Student: The target is the nucleoside triphosphate pyrophosphohydrolase MazG from Legionella.

Target sequence: MNLFNKLVNLELDATQFGFRWENARQILAQIESECAEVNQTLDQEEASDLLQYEIGDLLHAVLSLCLFCGFDPELTLENSLNKFEQRFLAVKQLAKAKGLNHLNHFSFEQLMELWTEAKILSDNKERKS

Starting minibinder: MSELERELEAARQFLQAVEELQDAQRRGDPAAIAVGKSDAEVEQMIRLLRNLISRYEREVAAQ

Structure prediction before any mutation:
Amino acid sequence: MNLFNKLVNLELDATQFGFRWENARQILAQIESECAEVNQTLDQEEASDLLQYEIGDLLHAVLSLCLFCGFDPELTLENSLNKFEQRFLAVKQLAKAKGLNHLNHFSFEQLMELWTEAKILSDNKERKS
Amino acid sequence: MSELERELEAARQFLQAVEELQDAQRRGDPAAIAVGKSDAEVEQMIRLLRNLISRYEREVAAQ
Repeated sequence: MNLFNKLVNLELDATQFGFRWENARQILAQIESECAEVNQTLDQEEASDLLQYEIGDLLHAVLSLCLFCGFDPELTLENSLNKFEQRFLAVKQLAKAKGLNHLNHFSFEQLMELWTEAKILSDNKERKS
Repeated sequence: MSELERELEAARQFLQAVEELQDAQRRGDPAAIAVGKSDAEVEQMIRLLRNLISRYEREVAAQ
């Protein structure tokens, strides 16, 4: 079975059983809680299996929010990845304009500035098409 | 009929039943109200079933 089909079927089964979220704010609070758990676990050297489980719980909570709002989680992720791809192509074009074949020596702050510039370029191109 | 096509048909029948429950509850039908599901719960089931059906339809179309 496709994992997204399993996800929707489990959420349907749980909702039918009465084990359900009452509103999207409850799910958002769970996401914030899972973020805090991941943050604490990141500080632990020997917590790799625990970190993976907590990231999985975070991922599941985000997908539950998506479902609660009536969206297909797979299409939602695909749309996000397609947008990332377009913006990353703009990042590559900006790097090429600077004579760069890679960004290996960019700081995180420099990467985020470039990403912001790429978003502006990609969003303007999308609106004019 | 493939397993996916059987699941799709079952999901469609389930959606129809839940939509009928919703309509009956909103009309005040005592038997429907006695089921004990809130309107919000029924709406969530409908959203999930529509999501599931749309997913199955895309997969059937891709076979």

Tutor: All structures and binding effects here are computed, not measured, and may be mistaken.

Student: The first trial is F14K. Phe14, in the binder's first helix, rests against the target's Gln16. What happens?

Tutor: Predicted affinity is essentially unchanged. Lys14 hydrogen-bonds to Gln16, apparently an even trade for the ring's packing. The starting design remains the current lead.

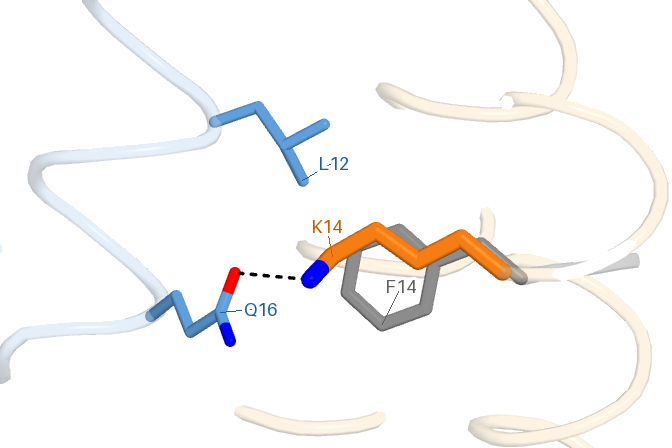
F14K near target Leu12 and Gln16, with the old side chain gray, the new one orange and target residues blue. In every panel, a dashed line is a polar contact in that particular model; some don't hold up in repeat predictions, and the text doesn't count them.

Student: What about M45Q+R47Q+Y56L, in helix 3? Met45 touches target Gln16, Arg47 hydrogen-bonds to target Phe68's backbone, and Tyr56 leans on target Asn5 while hydrogen-bonding to Asn9.

Tutor: Predicted affinity decreases sharply, and the binder cannot be placed reliably. Disturbing several contacts together may be too much, but no single swap can be blamed.

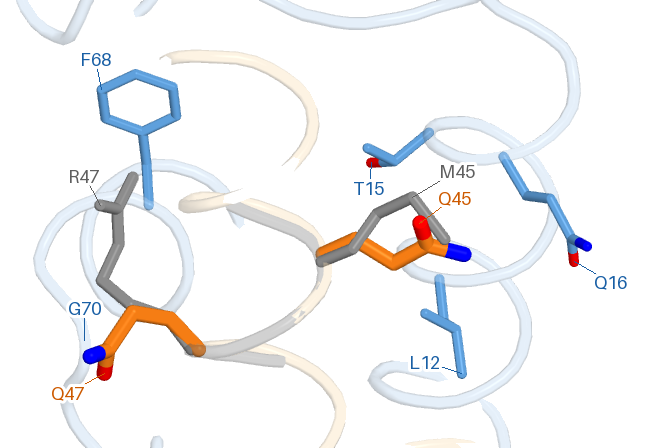
M45Q+R47Q, overlaid on the earlier pose, near target Gln16 and Phe68.

Student: And E41H+Q44W+L48Y? Along helix 3, Glu41 meets target Arg20, Gln44 meets target Thr15 and Phe68, and Leu48 nestles among target Glu11, Leu12 and Leu67.

Tutor: A large predicted loss, with no dependable binding arrangement. The bulky rings may crowd the interface.

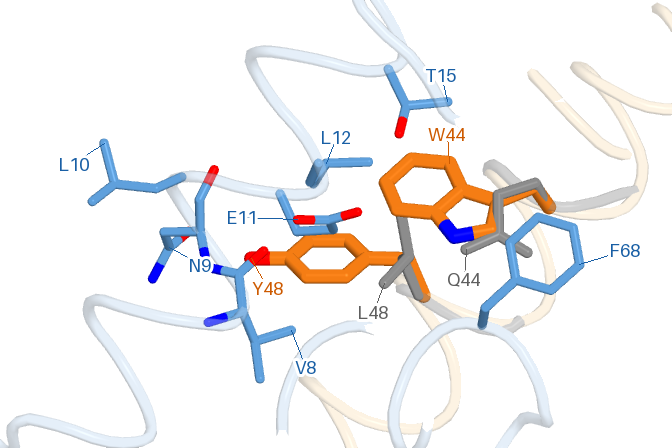
Q44W+L48Y, overlaid on the earlier pose, near target Leu12, Thr15 and Phe68.

Student: L52I+Y56F changes Leu52, which lies against target Val8 and Asn9, and Tyr56, the partner of target Asn5 and Asn9.

Tutor: Predicted affinity decreases greatly, and the pose becomes uncertain. Isoleucine branches nearer the backbone, and phenylalanine lacks tyrosine's hydrogen-bonding hydroxyl; either could matter.

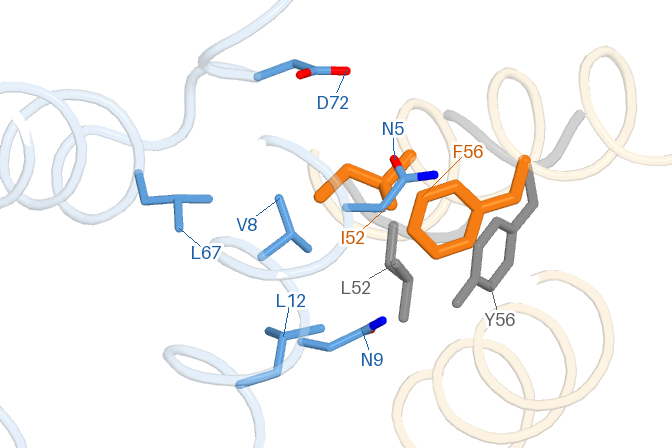
L52I+Y56F near target Asn5, Val8 and Asn9.

Student: How does E41Q fare, where Glu41 touches target Arg20?

Tutor: Predicted affinity increases, making this the current lead. Gln41 still touches Arg20 and adds a hydrogen bond to target Thr15's backbone, while binder Met45 also reaches Thr15. The likely reason is that an amide can donate a hydrogen bond to a backbone carbonyl, which charged glutamate cannot.

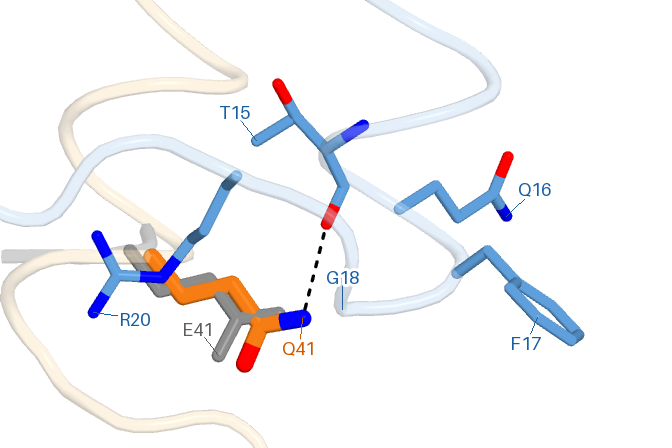
E41Q near target Thr15 and Arg20.

Student: Next is F14H+E59Q. Phe14 now contacts target Leu12 and Gln16, and Glu59, in helix 3, hydrogen-bonds to target Asn5.

Tutor: A predicted gain, and both swaps carry forward. His14 hydrogen-bonds to Gln16, and Gln59 keeps the Asn5 bond. Either the new bond or the removed negative charge could be responsible.

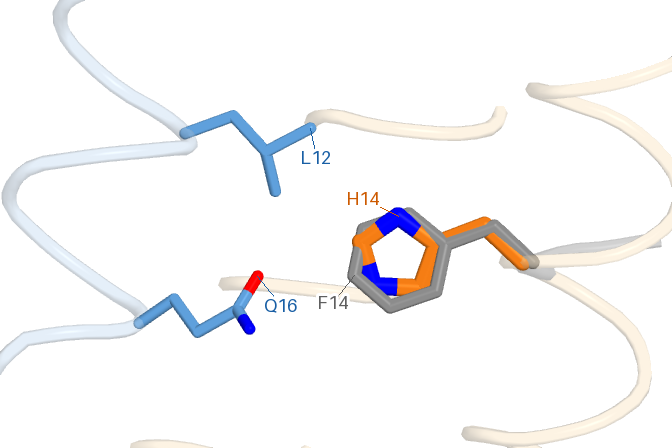
F14H near target Leu12 and Gln16.

Student: What of H14Y+A31E+K37I? His14 bonds to target Gln16, and Lys37, in a loop, to its backbone. Ala31, in helix 2, has no lasting target contact.

Tutor: Predicted affinity decreases. Tyr14 rests on target Leu12, while Glu31 and Ile37 find no regular partner. Losing both hydrogen bonds to Gln16 is a plausible cause.

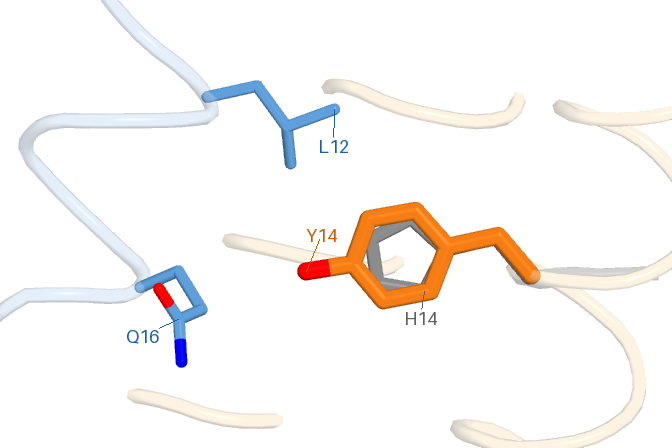
H14Y near target Leu12 and Gln16.

Student: And M45Y+L48V+R58Y? Met45 covers target Leu12, Thr15 and Gln16; Leu48 meets target Glu11, Leu12, Thr15 and Leu67; Arg58 forms a salt bridge with target Asp72 and touches Leu75.

Tutor: The predicted loss is large, with no trustworthy pose. Reshaping the hydrophobic contacts while removing a salt bridge may spoil the fit.

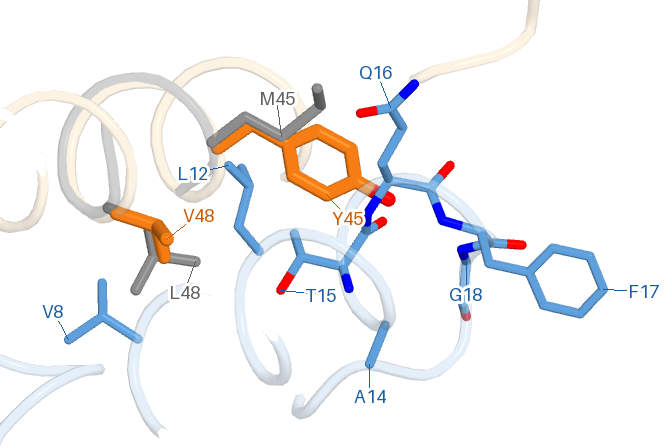
M45Y+L48V, overlaid on the earlier pose, near target Leu12, Thr15 and Gln16.

Student: Y56E replaces only the tyrosine that lies on target Asn5 and bonds to Asn9.

Tutor: Predicted affinity decreases. Glu56 merely grazes Asn5, and binder Lys37 loses its bond to target Gln16. Glutamate probably lacks the ring's surface and the reach to Asn9.

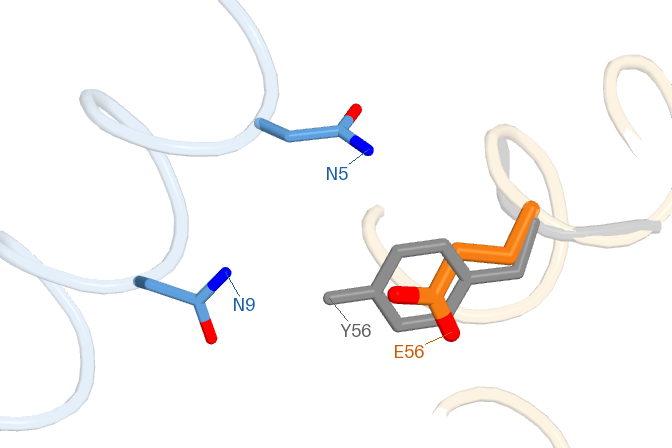
Y56E near target Asn5 and Asn9.

Student: How about L48F+Q59L? Leu48 sits among target Glu11, Leu12, Thr15 and Leu67, and Gln59 bonds to target Asn5.

Tutor: Predicted affinity decreases steeply, leaving the binder's placement unresolved. Phenylalanine may fit poorly, and leucine's side chain cannot hydrogen-bond, but their effects aren't separated.

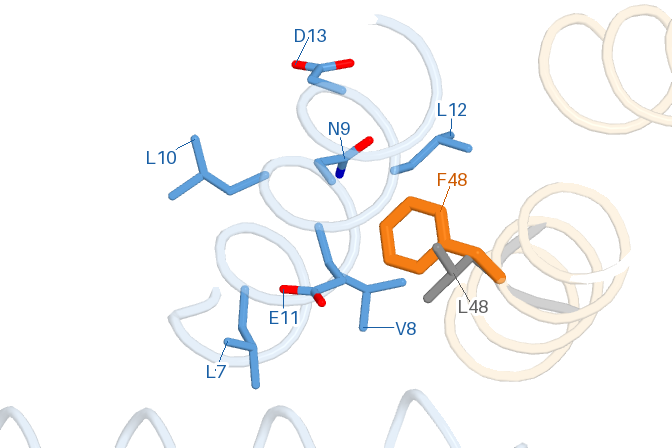
L48F, overlaid on the earlier pose, near target Glu11 and Leu12.

Student: Then comes A31S+N51I+V60I. Asn51, in helix 3, bonds to target Phe71's backbone and touches Asp72. Binder Ala31 and Val60 make no consistent target contact.

Tutor: A large predicted gain, and all three swaps enter the current lead. Ile51 gives up the hydrogen bond but fits against target Val8, Gly70, Phe71 and Asp72. Ser31 and Ile60 still lack steady partners, so nonpolar packing at 51 is the likeliest explanation, though no trial isolates it.

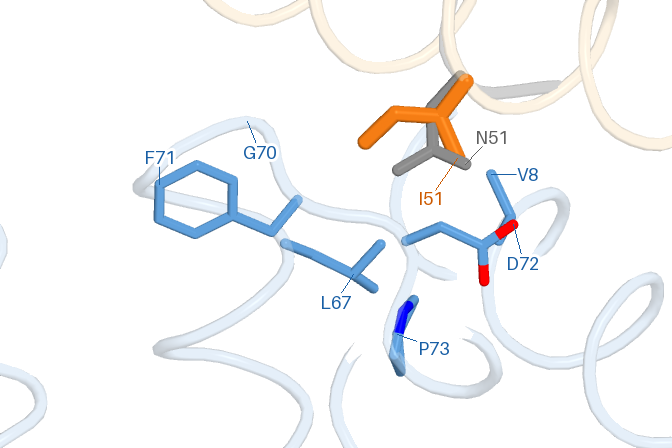
N51I near target Val8, Gly70, Phe71 and Asp72.

Student: What does R55Q+Y56P do? From helix 3, Arg55 hydrogen-bonds to the target's Asn2 and Asn5, touches its Phe4, and forms salt bridges with its Asp72 and Glu74. Tyr56 engages target Asn5 and Asn9.

Tutor: It brings a large predicted loss. Gln55 only brushes the target, Pro56 has no stable contact, and binder His14 and Gln59 lose their hydrogen bonds. The missing salt bridges and proline's tendency to disrupt helices could both contribute.

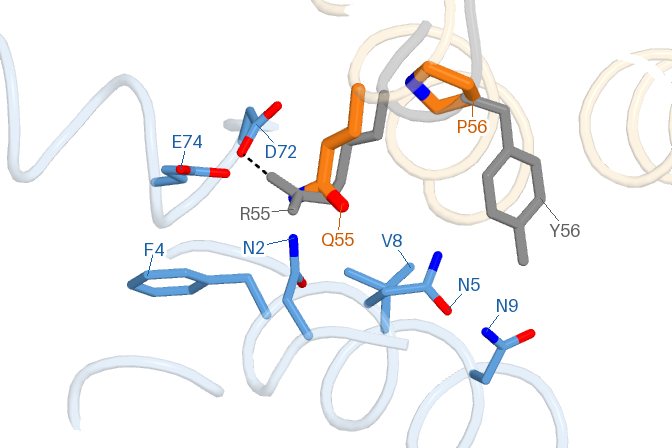
R55Q+Y56P near target Asn5, Asn9, Asp72 and Glu74.

Student: And Q41E+R55V+Q59M? Gln41 bonds to target Thr15's backbone, Arg55 holds that same network, and Gln59 bonds to target Asn5.

Tutor: Predicted affinity decreases sharply. Glu41 touches target Arg20, Val55 target Asn5, and Met59 target Asn2 and Asn5, all without polar bonds. A new salt bridge from binder Arg58 to target Glu74 apparently cannot compensate.

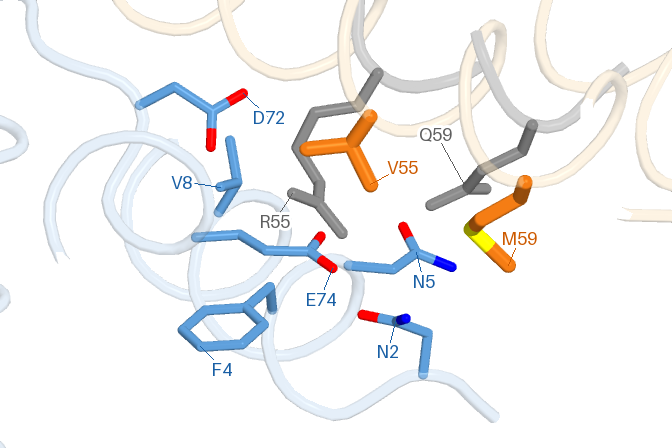
R55V+Q59M near target Asn2, Asn5, Asp72 and Glu74.

Student: What about R55S alone, replacing the arginine that spans target Asn2, Phe4, Asn5, Asp72 and Glu74?

Tutor: A predicted loss. Ser55 keeps only the Asn5 hydrogen bond. Serine is short and neutral, which suggests that arginine's reach and charge suit this acidic patch.

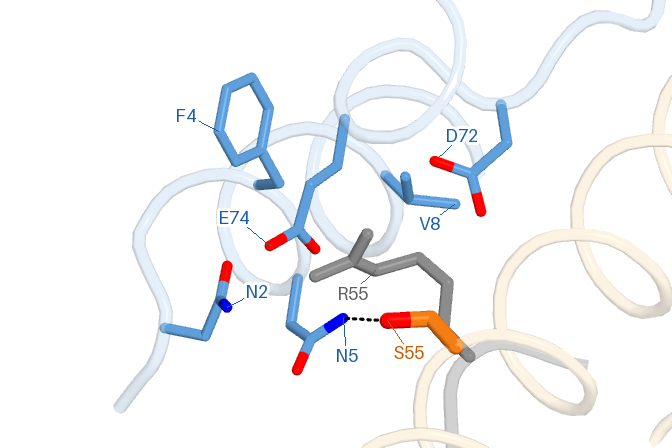
R55S near target Asn5, Asp72 and Glu74.

Student: Take Q41H+Q44L+L48Y. Gln41 engages target Thr15 and Arg20, Gln44 touches target Thr15 and Phe68, and Leu48 contacts target Glu11, Leu12 and Leu67.

Tutor: Predicted affinity decreases. Those contacts persist, and His41 adds a bond to Arg20, Leu44 reaches Arg20, and Tyr48 reaches Thr15 and Phe68. However, binder Met45 loses Leu12 and Thr15, and binder Ile51 loses target Val8. The larger tyrosine may be holding its neighbors off the surface.

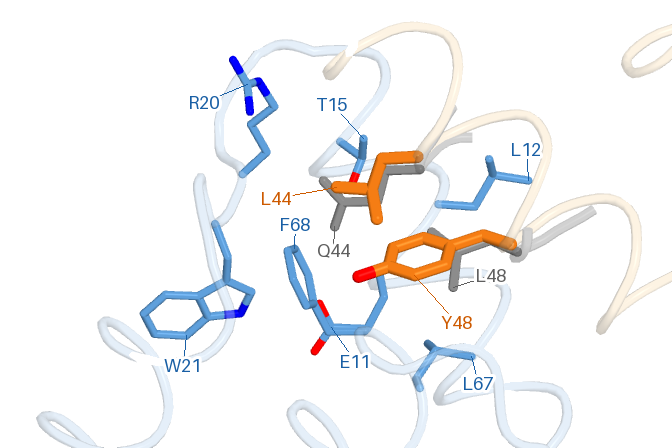
Q44L+L48Y near target Leu12, Thr15, Arg20 and Phe68.

Student: How does H14R+K37Y+Q44M compare? His14 touches target Leu12 and bonds to Gln16, Lys37 bonds to that glutamine's backbone, and Gln44 rests on target Thr15 and Phe68.

Tutor: The result is a predicted loss. Arg14 keeps histidine's contacts and adds a salt bridge to target Asp13, Tyr37 touches and bonds to Gln16, and Met44 keeps the same partners. These contacts don't explain the decrease.

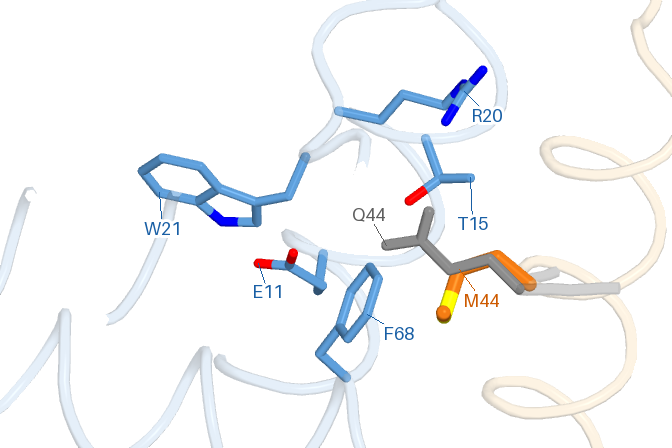
Q44M near target Thr15 and Phe68.

Student: And Q41E by itself, where Gln41 bonds to target Thr15's backbone and touches Arg20?

Tutor: Predicted affinity decreases greatly. Glu41 stays against Arg20 but loses the backbone bond. As with E41Q, donating that bond seems to matter more than placing a negative charge beside arginine.

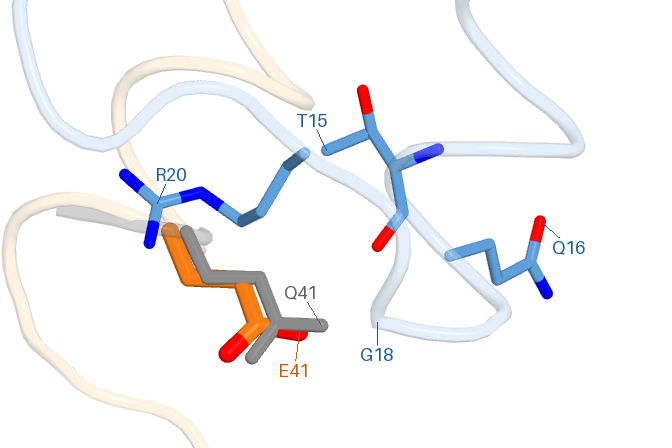
Q41E near target Thr15 and Arg20.

Student: Which design ranks highest overall?

Tutor: The one carrying F14H+A31S+E41Q+N51I+E59Q+V60I, with a large predicted gain over the start and a confidently modelled interface.

Its sequence: MSELERELEAARQHLQAVEELQDAQRRGDPSAIAVGKSDAQVEQMIRLLRILISRYERQIAAQ

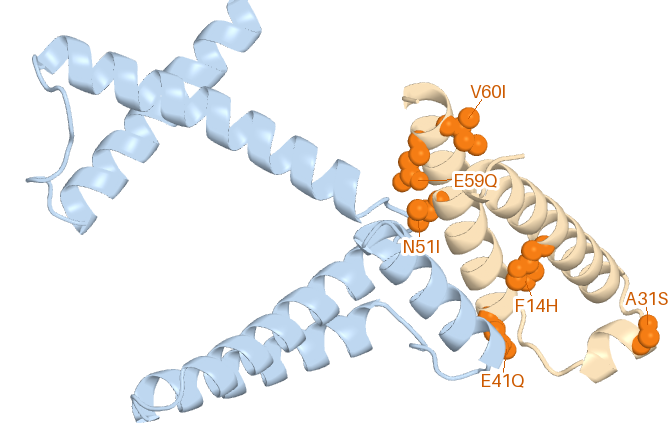
The whole final complex, with the target pale blue, the binder pale orange and side chains that differ from the start as orange spheres.

Student: So what does this target want from a binder?

Tutor: The predictions favor an interface carried by helix 3, with a nonpolar middle. Binder Met45, Leu48 and Leu49 gather around target Leu12, while Ile51 and Leu52 meet target Val8.

Polar groups flank that middle. At one end, the predictions favor a hydrogen-bond donor at binder position 41 for target Thr15's backbone, with binder His14 and Lys37 bonding to target Gln16, and binder Gln44 and Arg47 engaging target Phe68. At the other, they favor a long, positive Arg55 for target Asp72 and Glu74, supported by binder Arg58, with Tyr56 and Gln59 meeting the target's asparagines.

Single swaps argue against glutamate at binder positions 41 or 56 and serine at 55. Aromatic rings at 48 and proline at 56 also accompany predicted losses, though only alongside other swaps, so those warnings are less certain.